# Mutating an antibody Fv against an Immunity protein 40 domain

The target was the Immunity protein 40 domain-containing protein from Moraxellaceae.

Target sequence: MPIELIQDFFVLCNDEKILILGGDIYEKLQDGQFVATYDNWYYEGYNFSESIEMANIYLNKLNEENLYVSFILNN

Starting Fv, numbered sequentially along each chain: VH: EVQLVQSGAEVKKPGESLKISCKGSGYIFDNSSIGWVRQMPGKGLEWMGIIWPHNSDIRYSPSFQGQVTISADKSITTAYLQWSSLKASDTAMYYCARILPGGFEITIYWGQGTLVTVSS VL: DIVMTQTPLSSPVTLGQPASISCRSSQSVLRRFGDTYLSWLQQRPGQPPRLLIYKVSNRASGVPDRFSGSGAGTDFTLKISRVEAEDVGVYYCMQSLGGTITFGGGTKVEIK

Co-folded model of the target and the binder:
């Protein structure tokens, strides 16, 4: 998903009590292809609110356009 | 407690196949990567490759591309390193490592090592 | 590929004295998002490696404060302020840029 849309996703995760285990960051190239940046984060805990907060802190430090995140969920 | 337990030492002859294992426990297997590291006798550490079990993505070091196969079985939380035809130069200690790269804290958990001896 | 060069190859040290280990990379290891993914590992005799320092200067959990890391660009240093007997082993710098991992050649620390 585009990084610009993560807040709507976090609202859903909070409402559904979804545990975010981490995520991988991709860049969309001008030709529409996606390339792995190999930048990612992880969460080892069991608290869904904390997992959302860590995802939010990590993703907000990324200040580039055309970035996409693939979340790893535990459900 | 996070643990990585590797299969036991192996004594093999050149040309034989081999598959060694690294079983993880105490964590959610899908939220980290497993790397393999070679250490030849008296030598330093060499990165062989890495697998991300959650999407089965695999990346090999150029020096090991086509020389070994890395795989994982999520149902038994186990990663594998495999040779189709061993050489004497494959004699080494092999470590698996659970790698948690991230923007916050980087953590690496190591297996105990598997000694592989390949001799005529 | 990034080459990591460590000096010295061997560092015999009197107990209680400092040790300093240098690591140079063939190119910058700065990630595009501002972090420098330069780590230090310790390998005691007969044991697996252990993470000491990550992101240049952050001590891993359980690592004593006598270990410190510093550096920028292509030049990095691991220091042990007062070497203890348990610090004997081989120390490796490690970079993890772009989904690849490269180790330095290692520095053996021993008590003289």
């Amino acid at each position: 998903m585009p990084i610009e849309l993560i807040q709507d996703f976090f609202v859903l995760c909070n409402d559904e009590k979804i545990l975010i285990l981490g995520g991988d960051i991709y860049e969309k190239l001008q030709d529409g292809q996606f390339v792995a940046t190999y930048d990612n984060w992880y969460y080892e805990g069991y608290n869904f609110s904390e997992s959302i907060e860590m995802a939010n802190i990590y993703l907000n430090k990324l200040n580039e356009e055309n970035l996409y995140v693939s979340f790893i969920l535990n459900n | 407690e996070v643990q990585l337990v590797q299969s036991g030492a192996e004594v093999k002859k050149p040309g034989e196949s081999l598959k060694i294992s690294c079983k993880g426990s105490g964590y959610i297997f899908d939220n980290s990567s497993i790397g393999w590291v070679r250490q030849m006798p008296g030598k330093g550490l060499e990165w062989m490759g890495i697998i991300w079990p959650h999407n089965s993505d695999i990346r090999y070091s150029p020096s090991f591309q086509g020389q070994v196969t890395i795989s994982a079985d999520k149902s038994i939380t186990t990663a594998y390193l495999q040779w189709s035809s061993l050489k004497a130069s494959d004699t080494a200690m092999y470590y698996c490592a659970r790698i948690l790269p991230g923007g916050f804290e980087i953590t690496i958990y190591w297996g105990q090592g598997t000694l592989v001896t390949v001799s005529s | 590929d990034i080459v990591m060069t460590q000096t010295p190859l061997s560092s015999p040290v009197t107990l209680g004295q400092p040790a300093s280990i240098s690591c140079r990379s063939s190119q910058s290891v700065l990630r595009r998002f501002g972090d420098t993914y330069l780590s230090w590992l310790q390998q005691r005799p007969g044991q697996p490696p252990r993470l000491l320092i990550y992101k240049v200067s952050n001590r891993a959990s359980g690592v004593p404060d006598r270990f410190s890391g510093s550096g920028a660009g292509t030049d990095f240093t691991l220091k042990i302020s007062r070497v203890e007997a348990e610090d004997v082993g081989v120390y490796y710098c490690m970079q993890s840029l772009g989904g690849t991992i490269t180790f330095g050649g290692g520095t053996k620390v021993e008590i003289k």

All structures and binding outcomes described here were computed, not measured.

## Design 1: VL Arg32 to Leu and VL Phe33 to Tyr

The binder with VL Arg32 to Leu and VL Phe33 to Tyr was a weaker predicted hit than the starting Fv, which remained the incumbent. In CDR-L1, Arg32 had formed salt bridges with target Glu27 and Glu64, while Phe33 lay against target Asp39, Leu62, Glu64 and Leu67. The variant yielded no reliable pose. Leucine cannot pair with acidic side chains, a plausible cost, although the tyrosine may also have contributed.

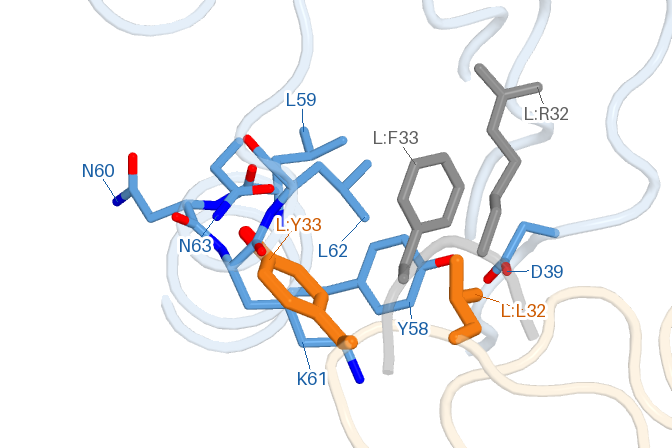
VL Arg32 to Leu and Phe33 to Tyr laid onto the earlier pose, with old side chains gray, new ones orange, and target residues, including Asp39 and Leu62, blue. Throughout, dashed lines are the polar contacts of just the one model drawn; the text follows the consensus of the predictions, so the two can differ.

## Design 2: VH Phe104 to Ala and VH Glu105 to Met

Together, VH Phe104 to Ala and VH Glu105 to Met lowered predicted affinity. In CDR-H3, Phe104 had nestled between Trp41 on a target strand and Met54, Ile57 and Tyr58 on a target helix. Glu105 had hydrogen-bonded to target Tyr42 through its backbone, which methionine could in principle also do. The new pose was uncertain, but alanine would probably leave that hydrophobic pocket underfilled.

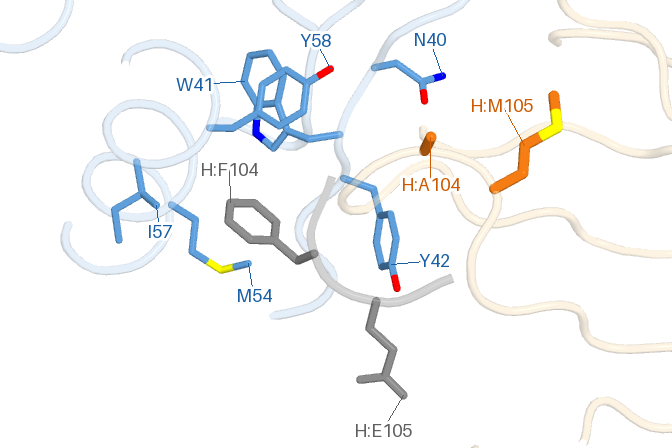
VH Phe104 to Ala and Glu105 to Met laid onto the earlier pose, near target Trp41, Tyr42, Met54 and Tyr58.

## Design 3: VH Arg59 to Ile and VH Phe104 to Trp

Relative to the incumbent, VH Arg59 to Ile with VH Phe104 to Trp weakened the modelled association. Arg59, in CDR-H2, had rested against target Tyr38. Branched isoleucine may lack the reach to do so, and tryptophan may crowd the pocket that held Phe104. Without a dependable structure, neither explanation could be confirmed.

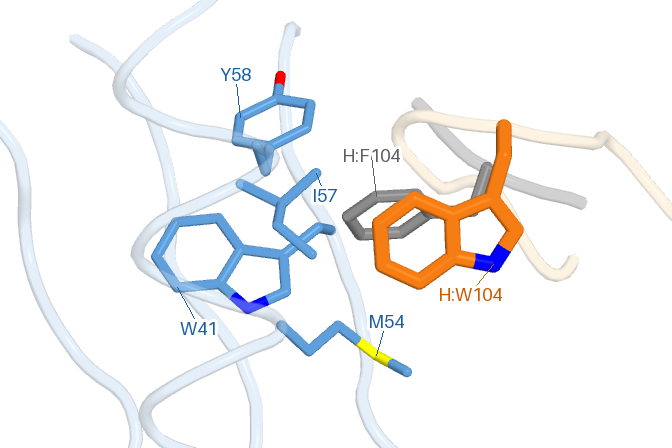
VH Phe104 to Trp beside target Trp41, Met54, Ile57 and Tyr58.

## Design 4: VH Phe104 to Arg and VL Gly98 to Tyr

Carrying VH Phe104 to Arg and VL Gly98 to Tyr, the binder was expected to attach less firmly. It could not be placed with confidence. Arginine would bring a charge among largely nonpolar side chains, while tyrosine would add bulk in CDR-L3, where Gly98 had only grazed target Tyr38. Either could have been costly.

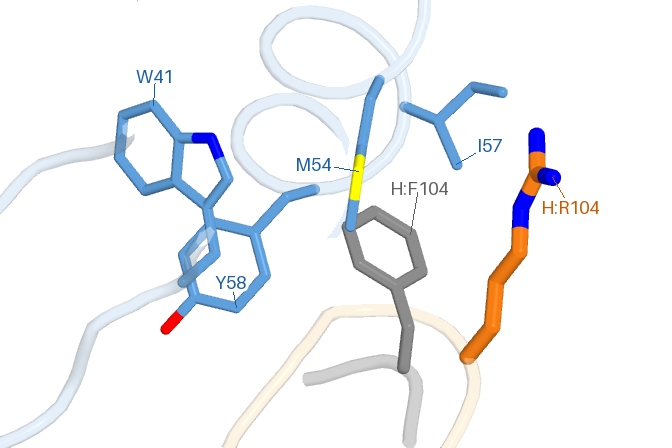
VH Phe104 to Arg with target Trp41, Met54, Ile57 and Tyr58.

## Design 5: VH Phe104 to Trp and VL Arg31 to Met

VH Phe104 to Trp and VL Arg31 to Met probably left the Fv binding less tightly, according to the prediction. No clear pose emerged. Arg31, in CDR-L1, had donated a hydrogen bond to the backbone of target Tyr38, which methionine's side chain cannot do. Tryptophan again came with a second mutation, so its own effect remained unresolved.

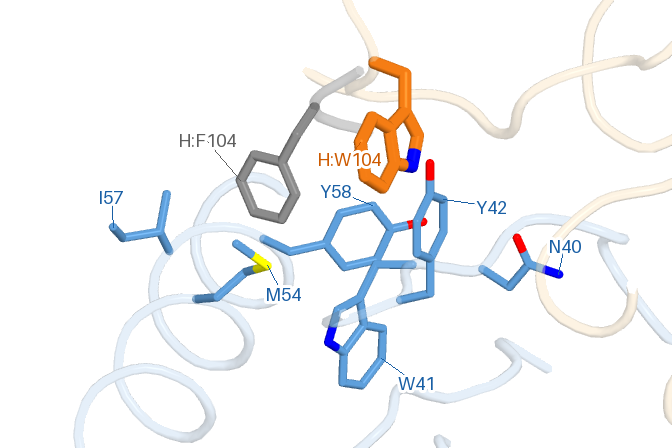
VH Phe104 to Trp among target Asn40, Trp41, Tyr42, Met54, Ile57 and Tyr58.

## Design 6: VH Asp57 to Met and VH Phe104 to Leu

The binder with VH Asp57 to Met and VH Phe104 to Leu was a weaker computed hit than the incumbent. Asp57, in CDR-H2, had made only light contact with target Tyr38. Leucine kept position 104 hydrophobic but gave up the flat ring that had met target Trp41 and Tyr58. The new contacts could not be established.

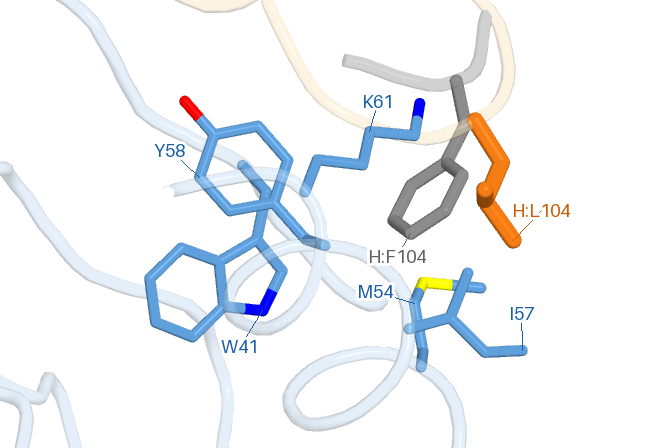
VH Phe104 to Leu near target Trp41, Met54, Ile57, Tyr58 and Lys61.

## Design 7: VH Phe104 to Leu

On its own, VH Phe104 to Leu lowered predicted affinity. This mutation was also enough to leave the pose unsettled. Hydrophobicity alone therefore seemed insufficient. Taken with the alanine, arginine and tryptophan variants, the result suggested a pocket suited to an aromatic ring of phenylalanine's size.

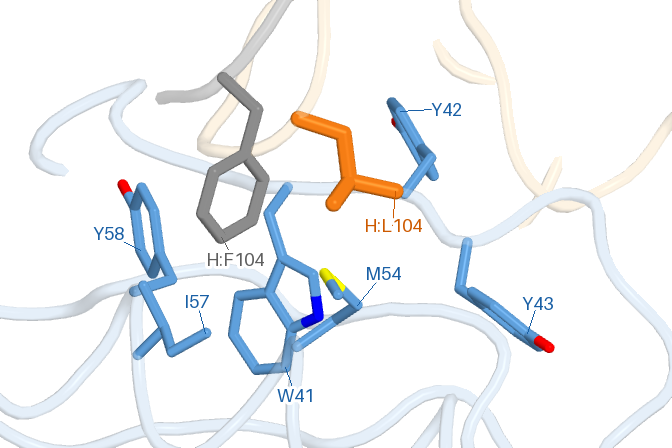
VH Phe104 to Leu beside target Trp41, Tyr42, Tyr43, Met54, Ile57 and Tyr58.

## Design 8: VH His54 to Leu and VH Phe104 to Leu

Compared with the incumbent, VH His54 to Leu plus VH Phe104 to Leu weakened the predicted association. His54, in CDR-H2, had hydrogen-bonded to target Asp24 and leaned on target Ile72. Leucine cannot supply that bond, but the pose was unreliable, and the mutation at 104 had already been unfavorable alone.

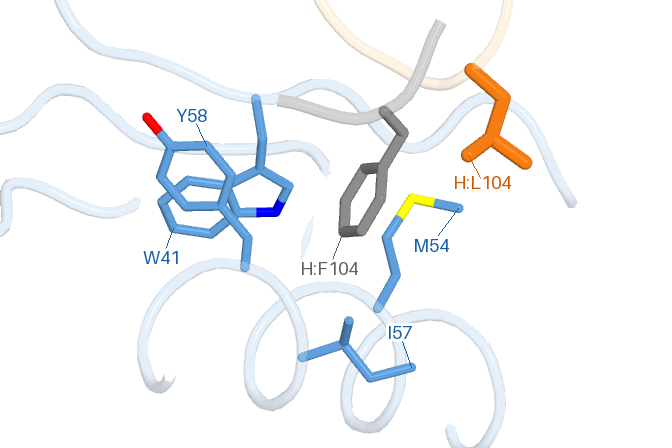
VH Phe104 to Leu with target Trp41, Met54, Ile57 and Tyr58.

## Design 9: VH Asp57 to Phe and VH Gly102 to Lys

With VH Asp57 to Phe and VH Gly102 to Lys, the binder was predicted to attach less firmly. Both original residues had made only glancing contacts, Asp57 with target Tyr38 and Gly102 with target Asn40, Trp41 and Tyr42. These did not explain the result, and no trustworthy pose was obtained. Glycine may have allowed CDR-H3 a bend that lysine resisted.

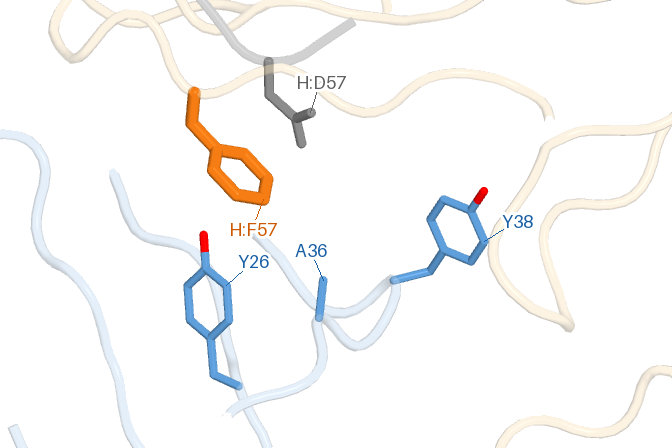
VH Asp57 to Phe near target Tyr26, Ala36 and Tyr38.

## Design 10: VH Ile28 to Tyr

VH Ile28 to Tyr probably left the Fv binding more tightly, as modelled. In CDR-H1, isoleucine had packed only against target Leu21. Tyrosine kept that contact and reached Leu19, Tyr46 and Asn74 in the target's nearby loops, so the larger ring apparently covered surface that isoleucine had left unused. This design became the incumbent.

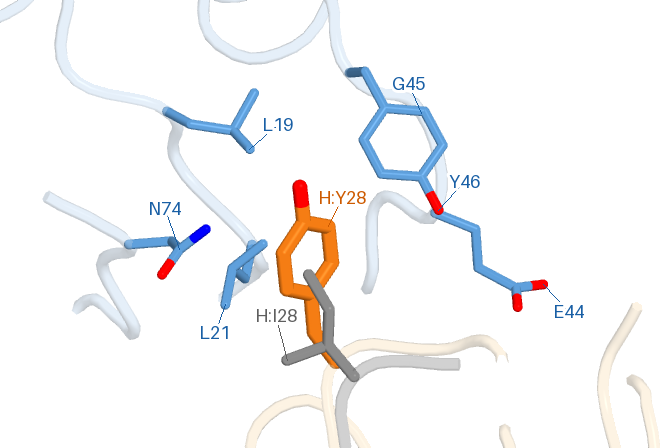
VH Ile28 to Tyr among target Leu19, Leu21, Tyr46 and Asn74.

## Design 11: VH His54 to Pro and VH Tyr109 to Gly

The binder with VH His54 to Pro and VH Tyr109 to Gly was a far weaker predicted hit than the incumbent. Its placement was doubtful. Proline could not replace the histidine's hydrogen bond to target Asp24 and may have distorted CDR-H2. Tyr109 had merely brushed target Glu44, but glycine there may have loosened the base of CDR-H3.

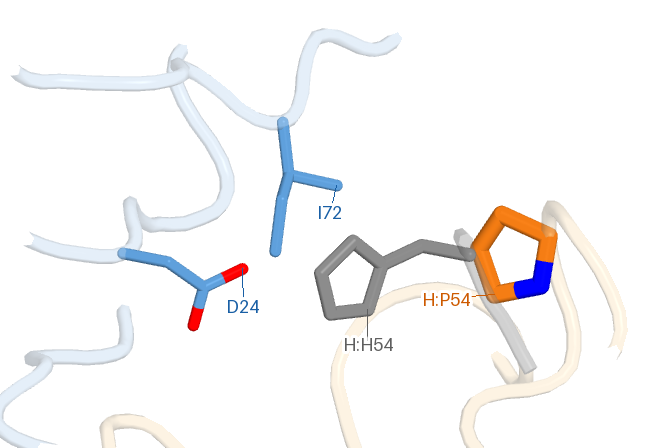
VH His54 to Pro laid onto the earlier pose, beside target Asp24 and Ile72.

## Design 12: VH Asp57 to Phe and VH Glu105 to Ile

Combining VH Asp57 to Phe with VH Glu105 to Ile sharply lowered computed affinity. In this incumbent, Asp57 hydrogen-bonded to target Tyr38, a role phenylalanine cannot fill. Branched isoleucine might also have disturbed the backbone bond from position 105 to target Tyr42. There was no convincing pose against which to check either idea.

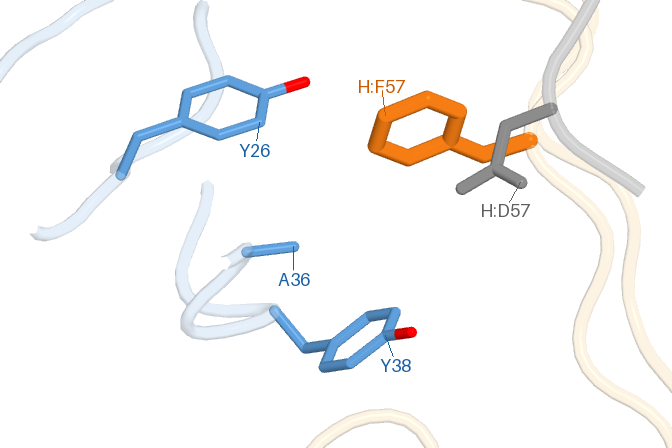
VH Asp57 to Phe with target Tyr26, Ala36 and Tyr38.

## Design 13: VH Thr107 to Lys and VL Arg31 to Asn

Relative to the incumbent, VH Thr107 to Lys with VL Arg31 to Asn strengthened the predicted association. Thr107, in CDR-H3, had scarcely reached target Tyr42, whereas lysine formed a salt bridge with target Glu44. VH Tyr109 gained a hydrogen bond to the same glutamate.

VL Arg31 had bonded to the backbone of target Tyr38 and formed a salt bridge with target Asp39, and asparagine replaced these with a hydrogen bond to Asp39. The richer polar network around Glu44 offered a plausible explanation, though neither mutation was tested alone. Both were carried forward.

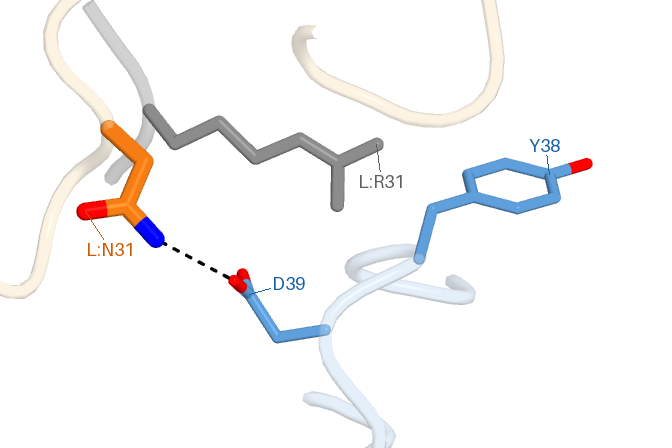
VL Arg31 to Asn beside target Tyr38 and Asp39.

## Design 14: VL Gly98 to Ala

Carrying VL Gly98 to Ala, the binder was expected to attach about as firmly as the incumbent. Glycine had skimmed target Tyr38, and alanine touched Thr37 and Tyr38 just as lightly. The added methyl group seemed to fit without burying much surface, and it was not kept.

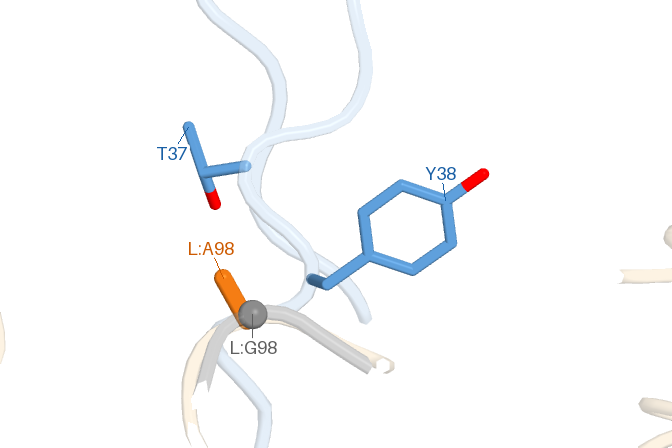
VL Gly98 to Ala near target Thr37 and Tyr38.

## Design 15: VL Phe33 to Gln

By prediction, VL Phe33 to Gln probably left the Fv binding about as tightly. Glutamine retained the packing against target Leu62 but not that against Asp39, Glu64 or Leu67, so the ring appeared dispensable. This pointed tentatively to VL Arg32 as the more important loss in design 1. The incumbent stayed.

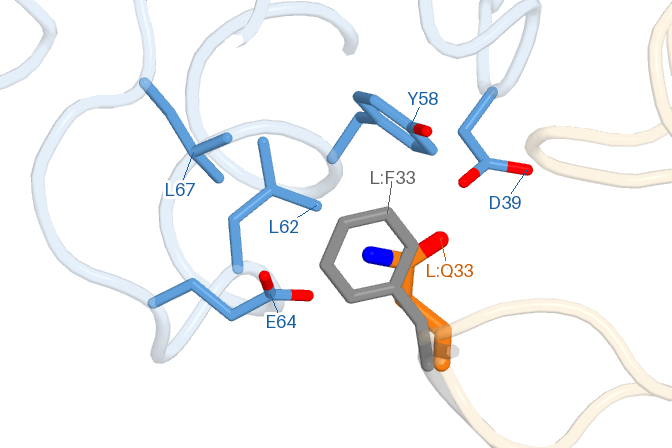
VL Phe33 to Gln among target Asp39, Tyr58, Leu62, Glu64 and Leu67.

## Design 16: VH Arg59 to Lys and VH Pro101 to Asn

The binder with VH Arg59 to Lys and VH Pro101 to Asn was a stronger predicted hit and became the incumbent. Lysine lay against target Tyr38 as arginine had, asparagine stayed as marginal to target Asn40 and Tyr42 as proline, and VL Phe33 lost its packing against target Glu64. The contacts did not explain the gain. Removing proline may have relaxed CDR-H3, but that effect was not isolated.

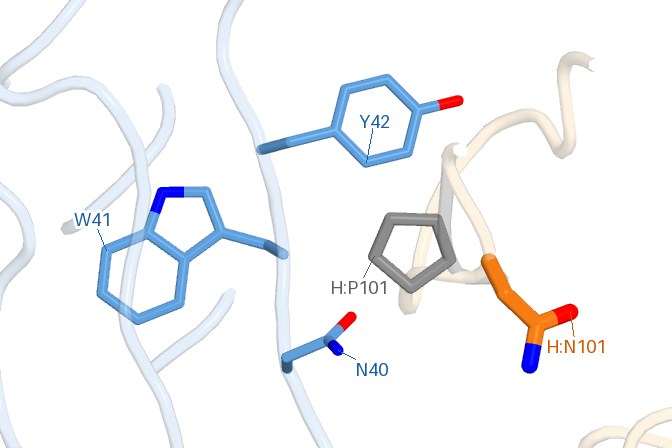
VH Pro101 to Asn beside target Asn40, Trp41 and Tyr42.

## Design 17: VH Tyr28 to Gly and VH Gly102 to His

VH Tyr28 to Gly and VH Gly102 to His together greatly lowered predicted affinity. Position 28 lost all steady contact, including a hydrogen bond to target Asn74. His102 packed against target Tyr43, Glu44 and Met54 and bonded to the Glu44 backbone, while VH Asn101 and Tyr109 also gained contacts.

However, VH Gly103 lost its backbone bond to target Asn40, and VH Phe104 came away from target Trp41 and Met54. The new contacts apparently could not repay the combined losses in CDR-H1 and CDR-H3.

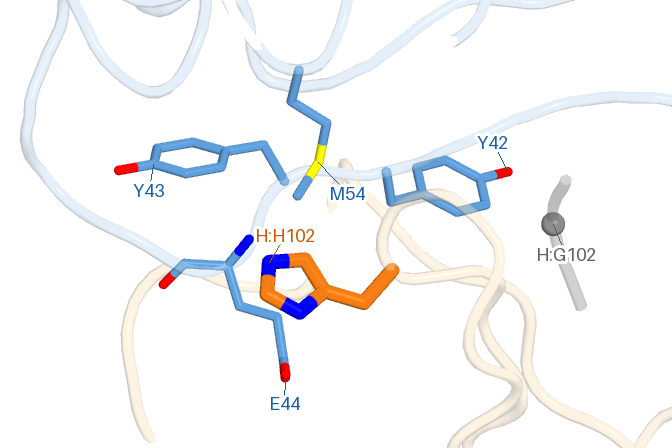
VH Gly102 to His, with the old binder laid onto the new pose, near target Tyr42, Tyr43, Glu44 and Met54.

## Design 18: VH Asn101 to Phe and VH Glu105 to Trp

Against the incumbent, VH Asn101 to Phe with VH Glu105 to Trp weakened the modelled association. Phe101, like asparagine, hardly engaged target Asn40 and Tyr42. Trp105 kept the backbone bond to target Tyr42 and added packing against Met54, while VL Arg32 and Phe33 gained packing against target Thr37 and Glu64, respectively. These additions did not account for the decline, which may have reflected loop strain from the bulky rings.

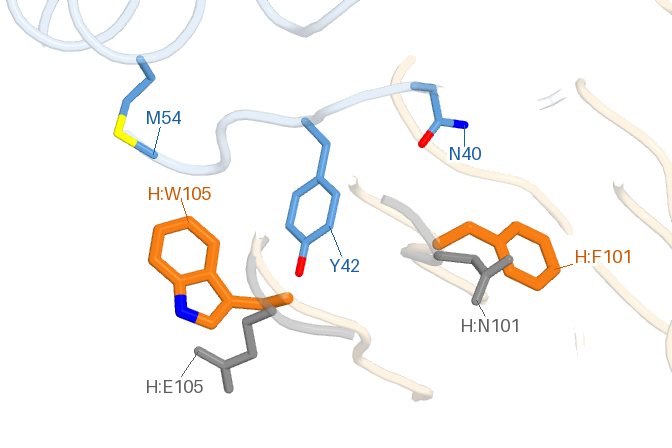
VH Asn101 to Phe and Glu105 to Trp with target Asn40, Tyr42 and Met54.

## The final design and what the predictions favored

Design 16 was the best overall, with far better predicted binding than the start and a moderately confident interface. It carried VH Ile28 to Tyr, Arg59 to Lys, Pro101 to Asn and Thr107 to Lys, plus VL Arg31 to Asn.

Final sequence: VH: EVQLVQSGAEVKKPGESLKISCKGSGYYFDNSSIGWVRQMPGKGLEWMGIIWPHNSDIKYSPSFQGQVTISADKSITTAYLQWSSLKASDTAMYYCARILNGGFEIKIYWGQGTLVTVSS VL: DIVMTQTPLSSPVTLGQPASISCRSSQSVLNRFGDTYLSWLQQRPGQPPRLLIYKVSNRASGVPDRFSGSGAGTDFTLKISRVEAEDVGVYYCMQSLGGTITFGGGTKVEIK

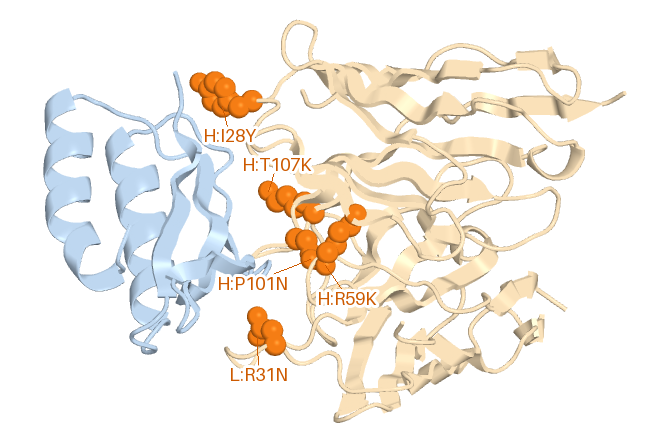
The final complex, with the target pale blue, the binder pale orange, and side chains that differ from the start as orange spheres.

The predictions favored an interface centered on CDR-H3, with phenylalanine at VH 104 against target Trp41, Met54, Ile57 and Tyr58, flanked by backbone bonds to target Asn40 and Tyr42. They also favored a large aromatic residue, tyrosine, at VH 28 over target Leu19 and Leu21. Positive side chains met the target's acidic patches: VH Arg98 and Lys107 at Glu44, and VL Arg32 at Glu27 and Glu64. Polar VH His54, VH Asp57 and VL Asn31 bonded to target Asp24, Tyr38 and Asp39, respectively, while VH Trp52 and Lys59 lay against Tyr38.

Glutamine at VL 33 and alanine at VL 98 were tolerated without benefit. The predictions argued most directly against replacing VH Phe104. On the less certain evidence of paired mutations, they also discouraged stripping VH Tyr28, enlarging VH Gly102, and placing hydrophobic residues at VH 54, 57 or 105 or at VL 32.